Mutating a minibinder against a clostridial CinA family protein

The site on this CinA family protein from Clostridia posed a mixed chemical problem. An exposed strand edge offered backbone hydrogen bonds, while the helices beside it presented a nonpolar patch bordered by glutamates. A binder spanning both had to cover hydrophobic surface while accommodating negative charge.

Target sequence: MCGTLPCSKRKRGKHVTLEELCPLVIARARERHVTLGTAESLTGGMICSSLVGVSGASEVLLGGVCSYAESVKHRLLGVPQEIIDTVGVVSAPCASAMAEGARHALGCDVAVSATGVAGPGGGTMETPVGTVFLGIATPLQTCVEECHFEGDRRSVRRQSVEKALQMILQSI

Starting minibinder, 73 residues: QTRRYVVPNFDREALPAALGLSDDDYPKARSLAILYARDHRLPRITPEEFLEVLSTAFGSDGFDRAYEVLERR

Backbone model:
Amino acid sequence: MCGTLPCSKRKRGKHVTLEELCPLVIARARERHVTLGTAESLTGGMICSSLVGVSGASEVLLGGVCSYAESVKHRLLGVPQEIIDTVGVVSAPCASAMAEGARHALGCDVAVSATGVAGPGGGTMETPVGTVFLGIATPLQTCVEECHFEGDRRSVRRQSVEKALQMILQSI
Amino acid sequence: QTRRYVVPNFDREALPAALGLSDDDYPKARSLAILYARDHRLPRITPEEFLEVLSTAFGSDGFDRAYEVLERR
Repeated sequence: MCGTLPCSKRKRGKHVTLEELCPLVIARARERHVTLGTAESLTGGMICSSLVGVSGASEVLLGGVCSYAESVKHRLLGVPQEIIDTVGVVSAPCASAMAEGARHALGCDVAVSATGVAGPGGGTMETPVGTVFLGIATPLQTCVEECHFEGDRRSVRRQSVEKALQMILQSI
Repeated sequence: QTRRYVVPNFDREALPAALGLSDDDYPKARSLAILYARDHRLPRITPEEFLEVLSTAFGSDGFDRAYEVLERR
């Protein structure tokens, strides 16, 4: 009697980690001759820092802006003050403006942005803890994904970085 | 549940010039398009919808000039 269903029920075996995603992003960007940039808030620079950790990153990664304060989002990335004052920084328009702003300021081909509520505080009914907007700006279009991650502050920030890297891979 | 919003890029120089936009106004236009997509539950905004948003925000003269840029694409 076999008695088990291991292969037909088995999920893909392993979560693709930051350590696995980062080399893939850099390798594809180099292959495609695409330059990268970041605009980070809740992730605190972790997207940029993770990419820097890959040997050869300097050929394609132009840099990042860690726009943690609202004023820095406006001053450095050109996020419209009207958006900050109305719908706030945890929003699709803010994530879009951050990504476009980084693309312009850094002169990169593709820029990814992250803004959200990592917790444990700062959530609202509209944007509960774990709400993260991730933007990606390319020459052809800007996409924003609204995500709702579970887990603590560290986990929300890590999932945001992983999602941002996946979005870069999907776009280049 | 993940929601996704897509706004096409235009010629960053030609479209702002046709609309009389400053460097600050272009990001405002794109932010308004994202809000429009959210409010209408649109996963992607078309160039025509983007120009409709711009006409609402900046007036009909801007719309006509931007429409001419689209026709030359």

All structures and binding outcomes were computational predictions, and none was measured by experiment.

In the starting design, R3, Y5 and V7 on the binder's first strand paired through their backbones with target E146, V144 and T142. The binder's second helix lay across target P80, I83, A92 and P93, with salt bridges to E82 and E100. Each round was built on and compared with the reference, the best design up to that point.

Round 1 changed V to S at position 6, N to K at position 9 and S to M at position 31, and was expected to reduce affinity sharply. Binder V6 had rested against target Q141 and C143, loop residue N9 had hydrogen-bonded to the backbone of T138 and L140, and S31 had touched I83. The variant could not be placed reliably, so its contacts were unknown.

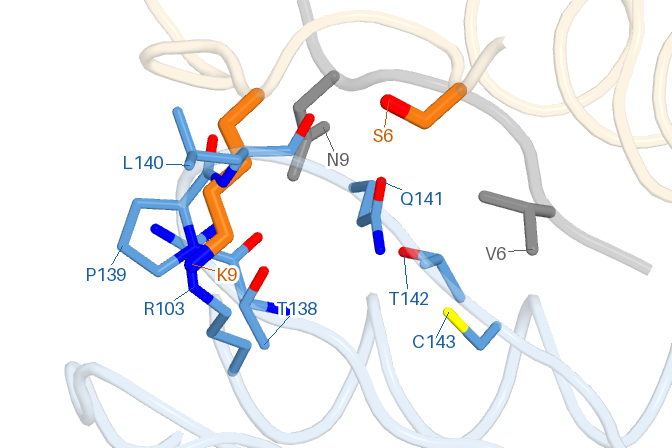
N to K at position 9 and V to S at position 6, overlaid on the reference pose near target T138, L140, Q141 and C143, with old side chains gray, new ones orange and target residues blue. Here and below, any dashes link polar atoms that lie close in one sampled model; the description keeps to bonds found in a majority of the models.

Round 2 combined R to Y at position 3, V to L at position 6 and S to F at position 31. Affinity was expected to fall. Tyrosine lacked the charge that binder R3 had paired with target E146, and phenylalanine may have been too bulky beside target I83, but no dependable pose emerged to check either idea.

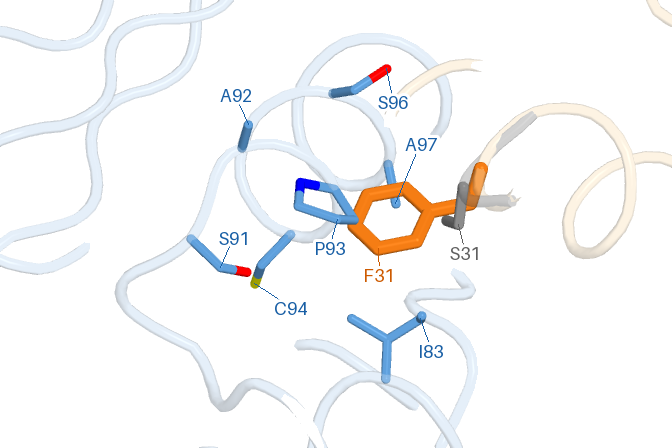
S to F at position 31, overlaid on the reference pose near target I83, P93 and A97.

In round 3, V to R at position 6, V to T at position 7 and N to S at position 9 were expected to reduce affinity greatly. All three lay in the segment that followed the target from T138 to C143. The binding mode became uncertain, perhaps partly because serine was too short to reproduce the hydrogen bonding of binder N9.

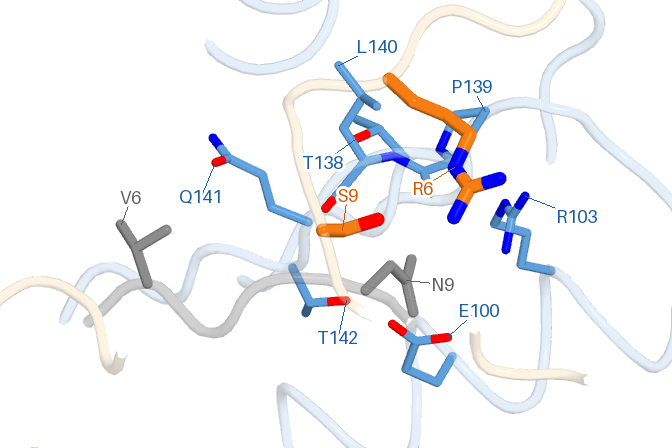
N to S at position 9 and V to R at position 6, overlaid on the reference pose near target T138, L140 and Q141.

Round 4 introduced Q to H at position 1, V to A at position 7 and K to Y at position 28, lowering the expected affinity. Binder Q1 had only grazed target H148, and V7 had bonded through its backbone, whereas K28 had lain against target P80 and formed a salt bridge with E82. Losing that charge was a plausible cost, although the variant's placement was unreliable.

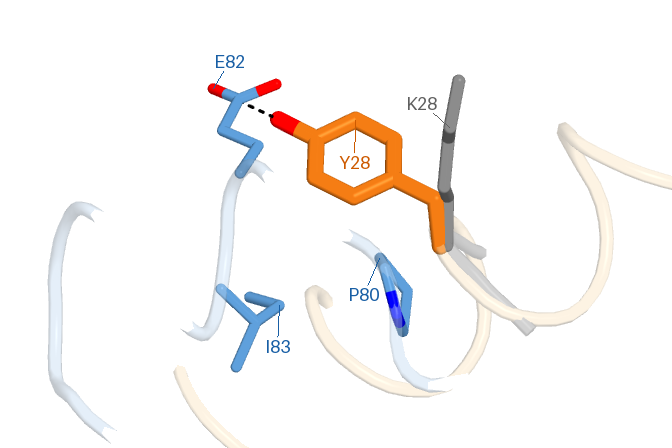
K to Y at position 28, with target P80, E82 and I83.

Round 5 made a single mutation, P to R at position 27, which was expected to enhance affinity greatly. The proline, in the binder's second helix, had rested on target P80. Arginine instead hydrogen-bonded to the backbone of target L77, suggesting that a long hydrogen-bond donor suited the end of that target helix. Binder S31 and I34 gained contacts with target P80 and V144, respectively, while binder N9 and R12 lost their packing against Q141 and H104. This design became the reference.

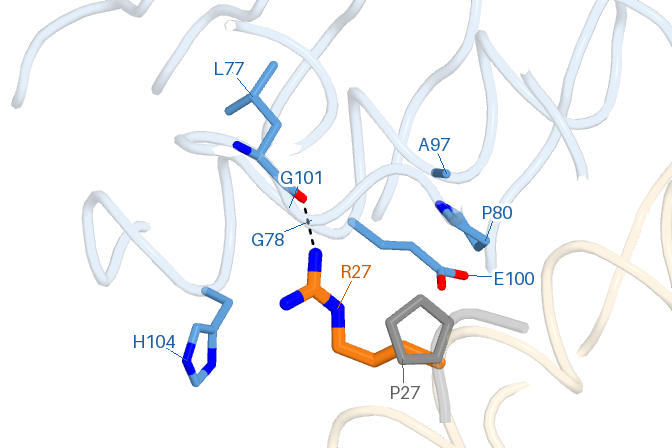
P to R at position 27, with target L77, P80, E100 and H104.

Round 6 changed N to L at position 9, S to M at position 31 and L to I at position 35. A large reduction in affinity was expected. Leucine could not supply the side-chain hydrogen bonding of binder N9 at the backbone of target T138 and P139. Binder S31 had touched target P80, and L35 had covered V87 and P93, but the model was too uncertain to show what replaced these contacts.

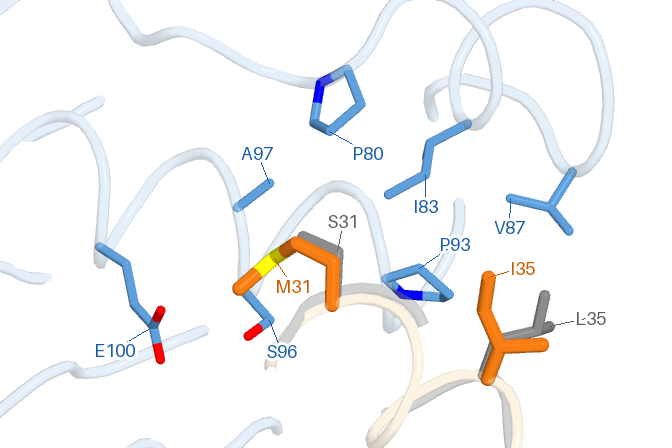
S to M at position 31 and L to I at position 35, with target P80, I83, V87 and P93.

In round 7, R to M at position 30 was expected to leave affinity about the same. Methionine still lay against target E100 but gave up the salt bridge. Binder R12 took over that pairing and D23 hydrogen-bonded to target H104, possibly offsetting losses that included the bond from binder R27 to target L77. The reference kept R30.

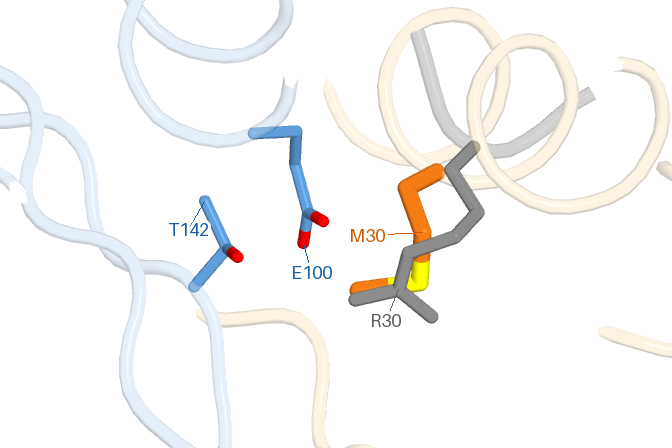
R to M at position 30, with target E100 and T142.

Round 8, S to L at position 31, was expected to reduce affinity. Serine had touched target P80, and leucine also reached I83, P93, S96 and A97, while binder I34 lost contact with target V144. The larger side chain may have propped the helix away from the target strand, so broader contact at one position did not make a better design.

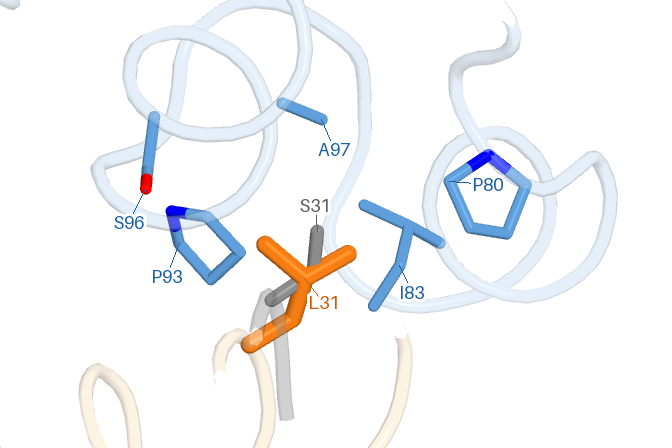
S to L at position 31, with target P80, I83, P93, S96 and A97.

Round 9 brought together R to P at position 4, R to Q at position 30 and L to I at position 35, with a steep expected drop in affinity. The mutations removed the charges that had paired with target E145 and E100 and reshaped the side chain over V87 and P93. Proline may also have distorted the binder strand. No trustworthy pose was obtained.

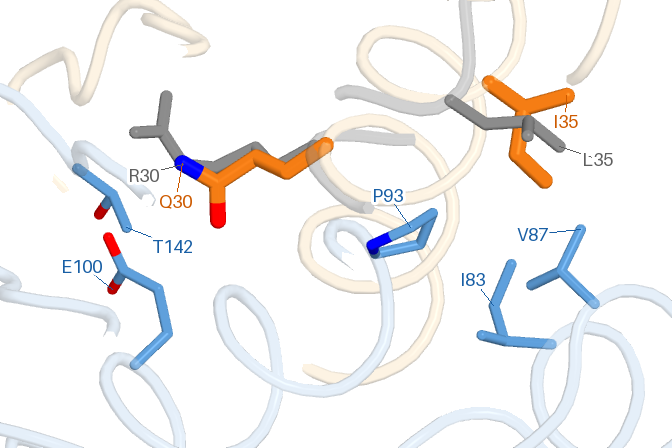
L to I at position 35 and R to Q at position 30, with target V87, P93 and E100.

Round 10 changed R to A at position 4, Y to R at position 5 and L to K at position 35, and was expected to reduce affinity severely. The binder adopted a different pose. Positions 4 and 5, formerly alongside target C143 to E145, held no consistent contact, and K35 merely brushed target R32 and H33, where leucine had covered V87 and P93.

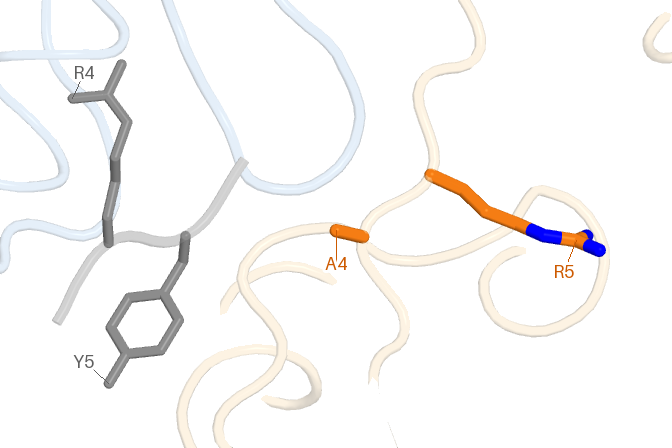
Y to R at position 5 and R to A at position 4, with the old binder overlaid on the new pose and no target residue near enough to draw.

In round 11, R to V at position 3, R to Q at position 4 and Y to F at position 5 were expected to reduce affinity. Backbone pairing survived, and binder F5 still touched target A92. Binder Q4 kept target C143 but lost both packing and the salt bridge at E145, the likeliest cause, though it was not tested alone.

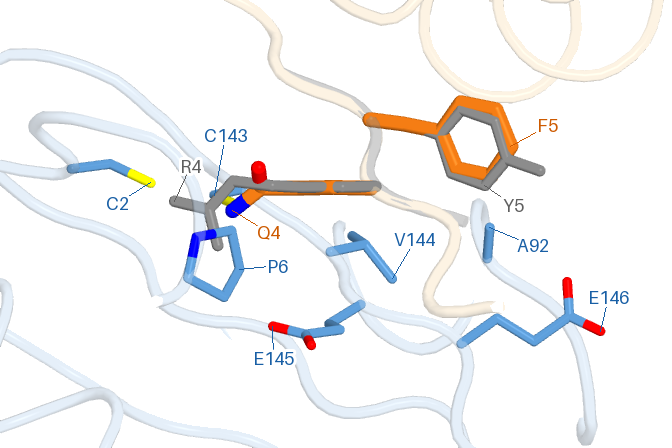
Y to F at position 5 and R to Q at position 4, with target A92, C143, V144 and E145.

Round 12 changed P to Y at position 8, at the end of the binder strand, and expected affinity fell sharply. Both residues only skimmed target L140 and Q141, and binder I34 lost target V144. These contacts did not explain so large an effect, but proline's rigidity may have helped position the adjoining loop.

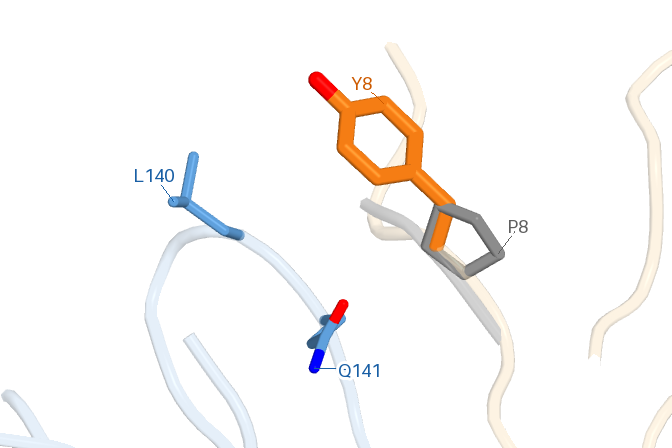
P to Y at position 8, with target L140 and Q141.

For round 13, R to A at position 3, essentially no change in affinity was expected. Alanine preserved the backbone hydrogen bond to target E146, suggesting that the arginine side chain added little in this reference. The mutation was not carried forward.

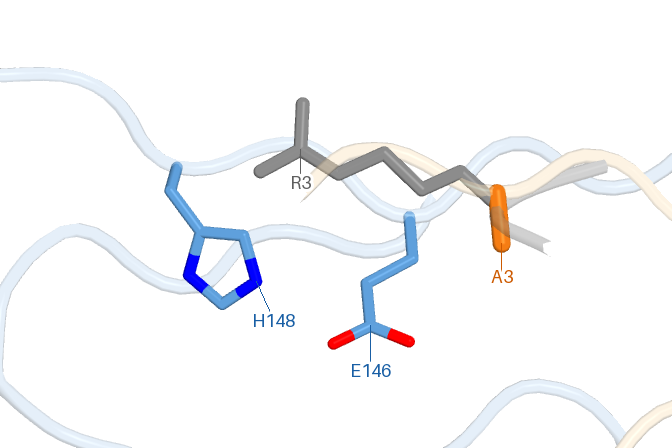
R to A at position 3, with target E146 and H148.

Round 14 combined V to H at position 7, P to Y at position 8 and R to Y at position 27, and was expected to reduce affinity greatly. It altered the residue paired with target T142, repeated the mutation of round 12 and removed the arginine bonded to target L77. The new interface could not be modeled with confidence.

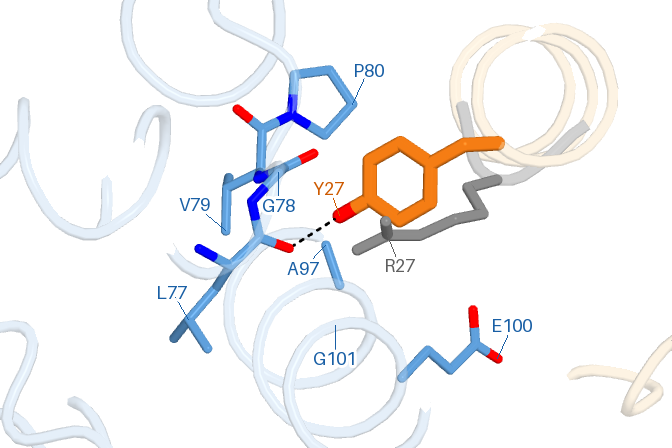
R to Y at position 27, with target L77, P80 and E100.

Round 15 introduced Y to E at position 5, V to H at position 6 and N to W at position 9. Much lower affinity was expected. The pose changed, binder positions 5 and 6 no longer held the target strand, and W9 made only glancing contact with target L140, without asparagine's hydrogen bonds. A glutamate near target E145 and E146 may have added repulsion.

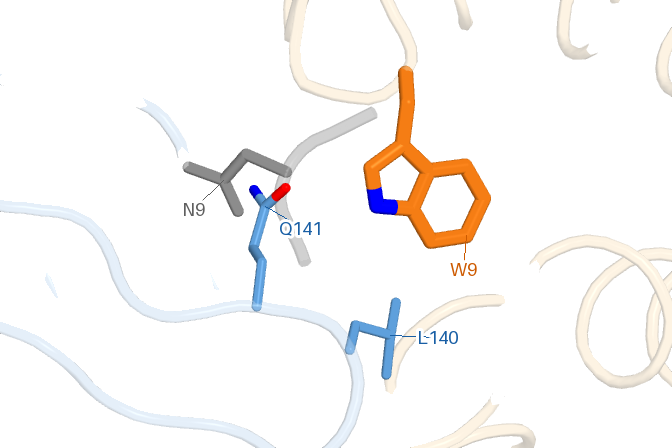
N to W at position 9, with the old binder overlaid on the new pose near target L140 and Q141.

Round 16 changed S to T at position 31, I to M at position 34 and L to D at position 35, and was expected to enhance affinity. Binder T31 kept target P80 and added I83, P93 and A97. M34 retained target A92, P93, S96 and V144 and also reached T142, while D35 kept P93 but lost V87. Elsewhere, binder R38 formed a salt bridge with target E146 and touched A92, which binder Y5 released, and R27 met target H104. Compact threonine and flexible methionine may have fitted the patch more closely, but no mutation could be credited alone. All three were kept.

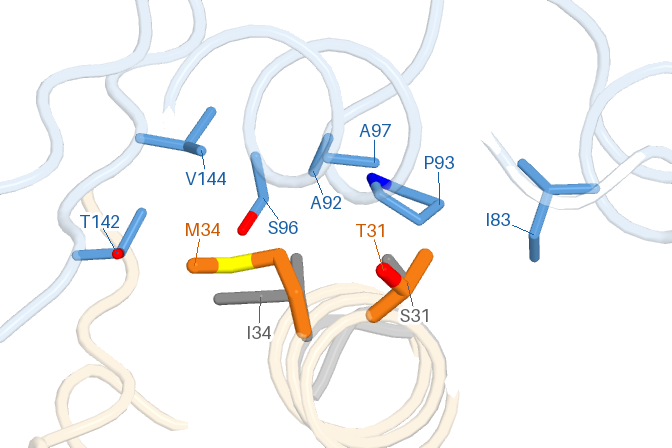
I to M at position 34 and S to T at position 31, with target I83, P93, A97, T142 and V144.

The best design overall came from round 16. It carried R27, T31, M34 and D35, had a confidently modeled interface, and was expected to bind far more tightly than the start.

Final sequence: QTRRYVVPNFDREALPAALGLSDDDYRKARTLAMDYARDHRLPRITPEEFLEVLSTAFGSDGFDRAYEVLERR

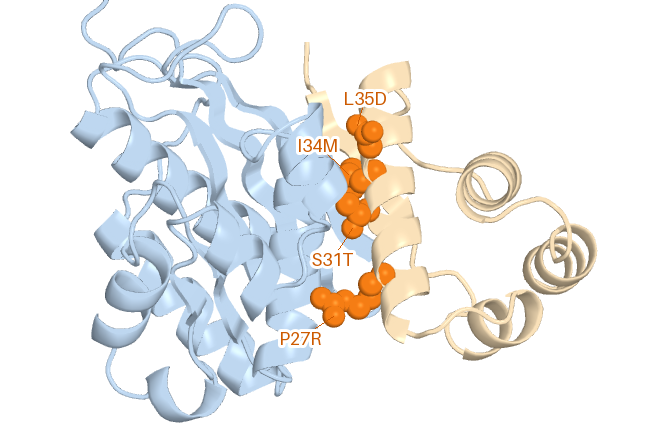
The whole final complex, with the target pale blue, the binder pale orange and side chains that differ from the start as orange spheres.

The predictions favored a binder strand paired with target T142 to E146, with a positive side chain at position 4 facing E145, and proline at position 8. Position 3 tolerated alanine. Y5, V6, V7 and the hydrogen-bonding N9 appeared worth keeping, although they were only changed in combinations. On the helix, the clearest preference was for arginine at position 27, reaching the backbone of target L77. Threonine at 31, methionine at 34 and aspartate at 35 were favored as a set around target P93. Lysine at 28 plausibly suited target E82, whereas the charge at 30 was replaceable. The predictions argued against bulky residues at position 31, tyrosine at position 8 and extensive rewriting of the strand and its loop.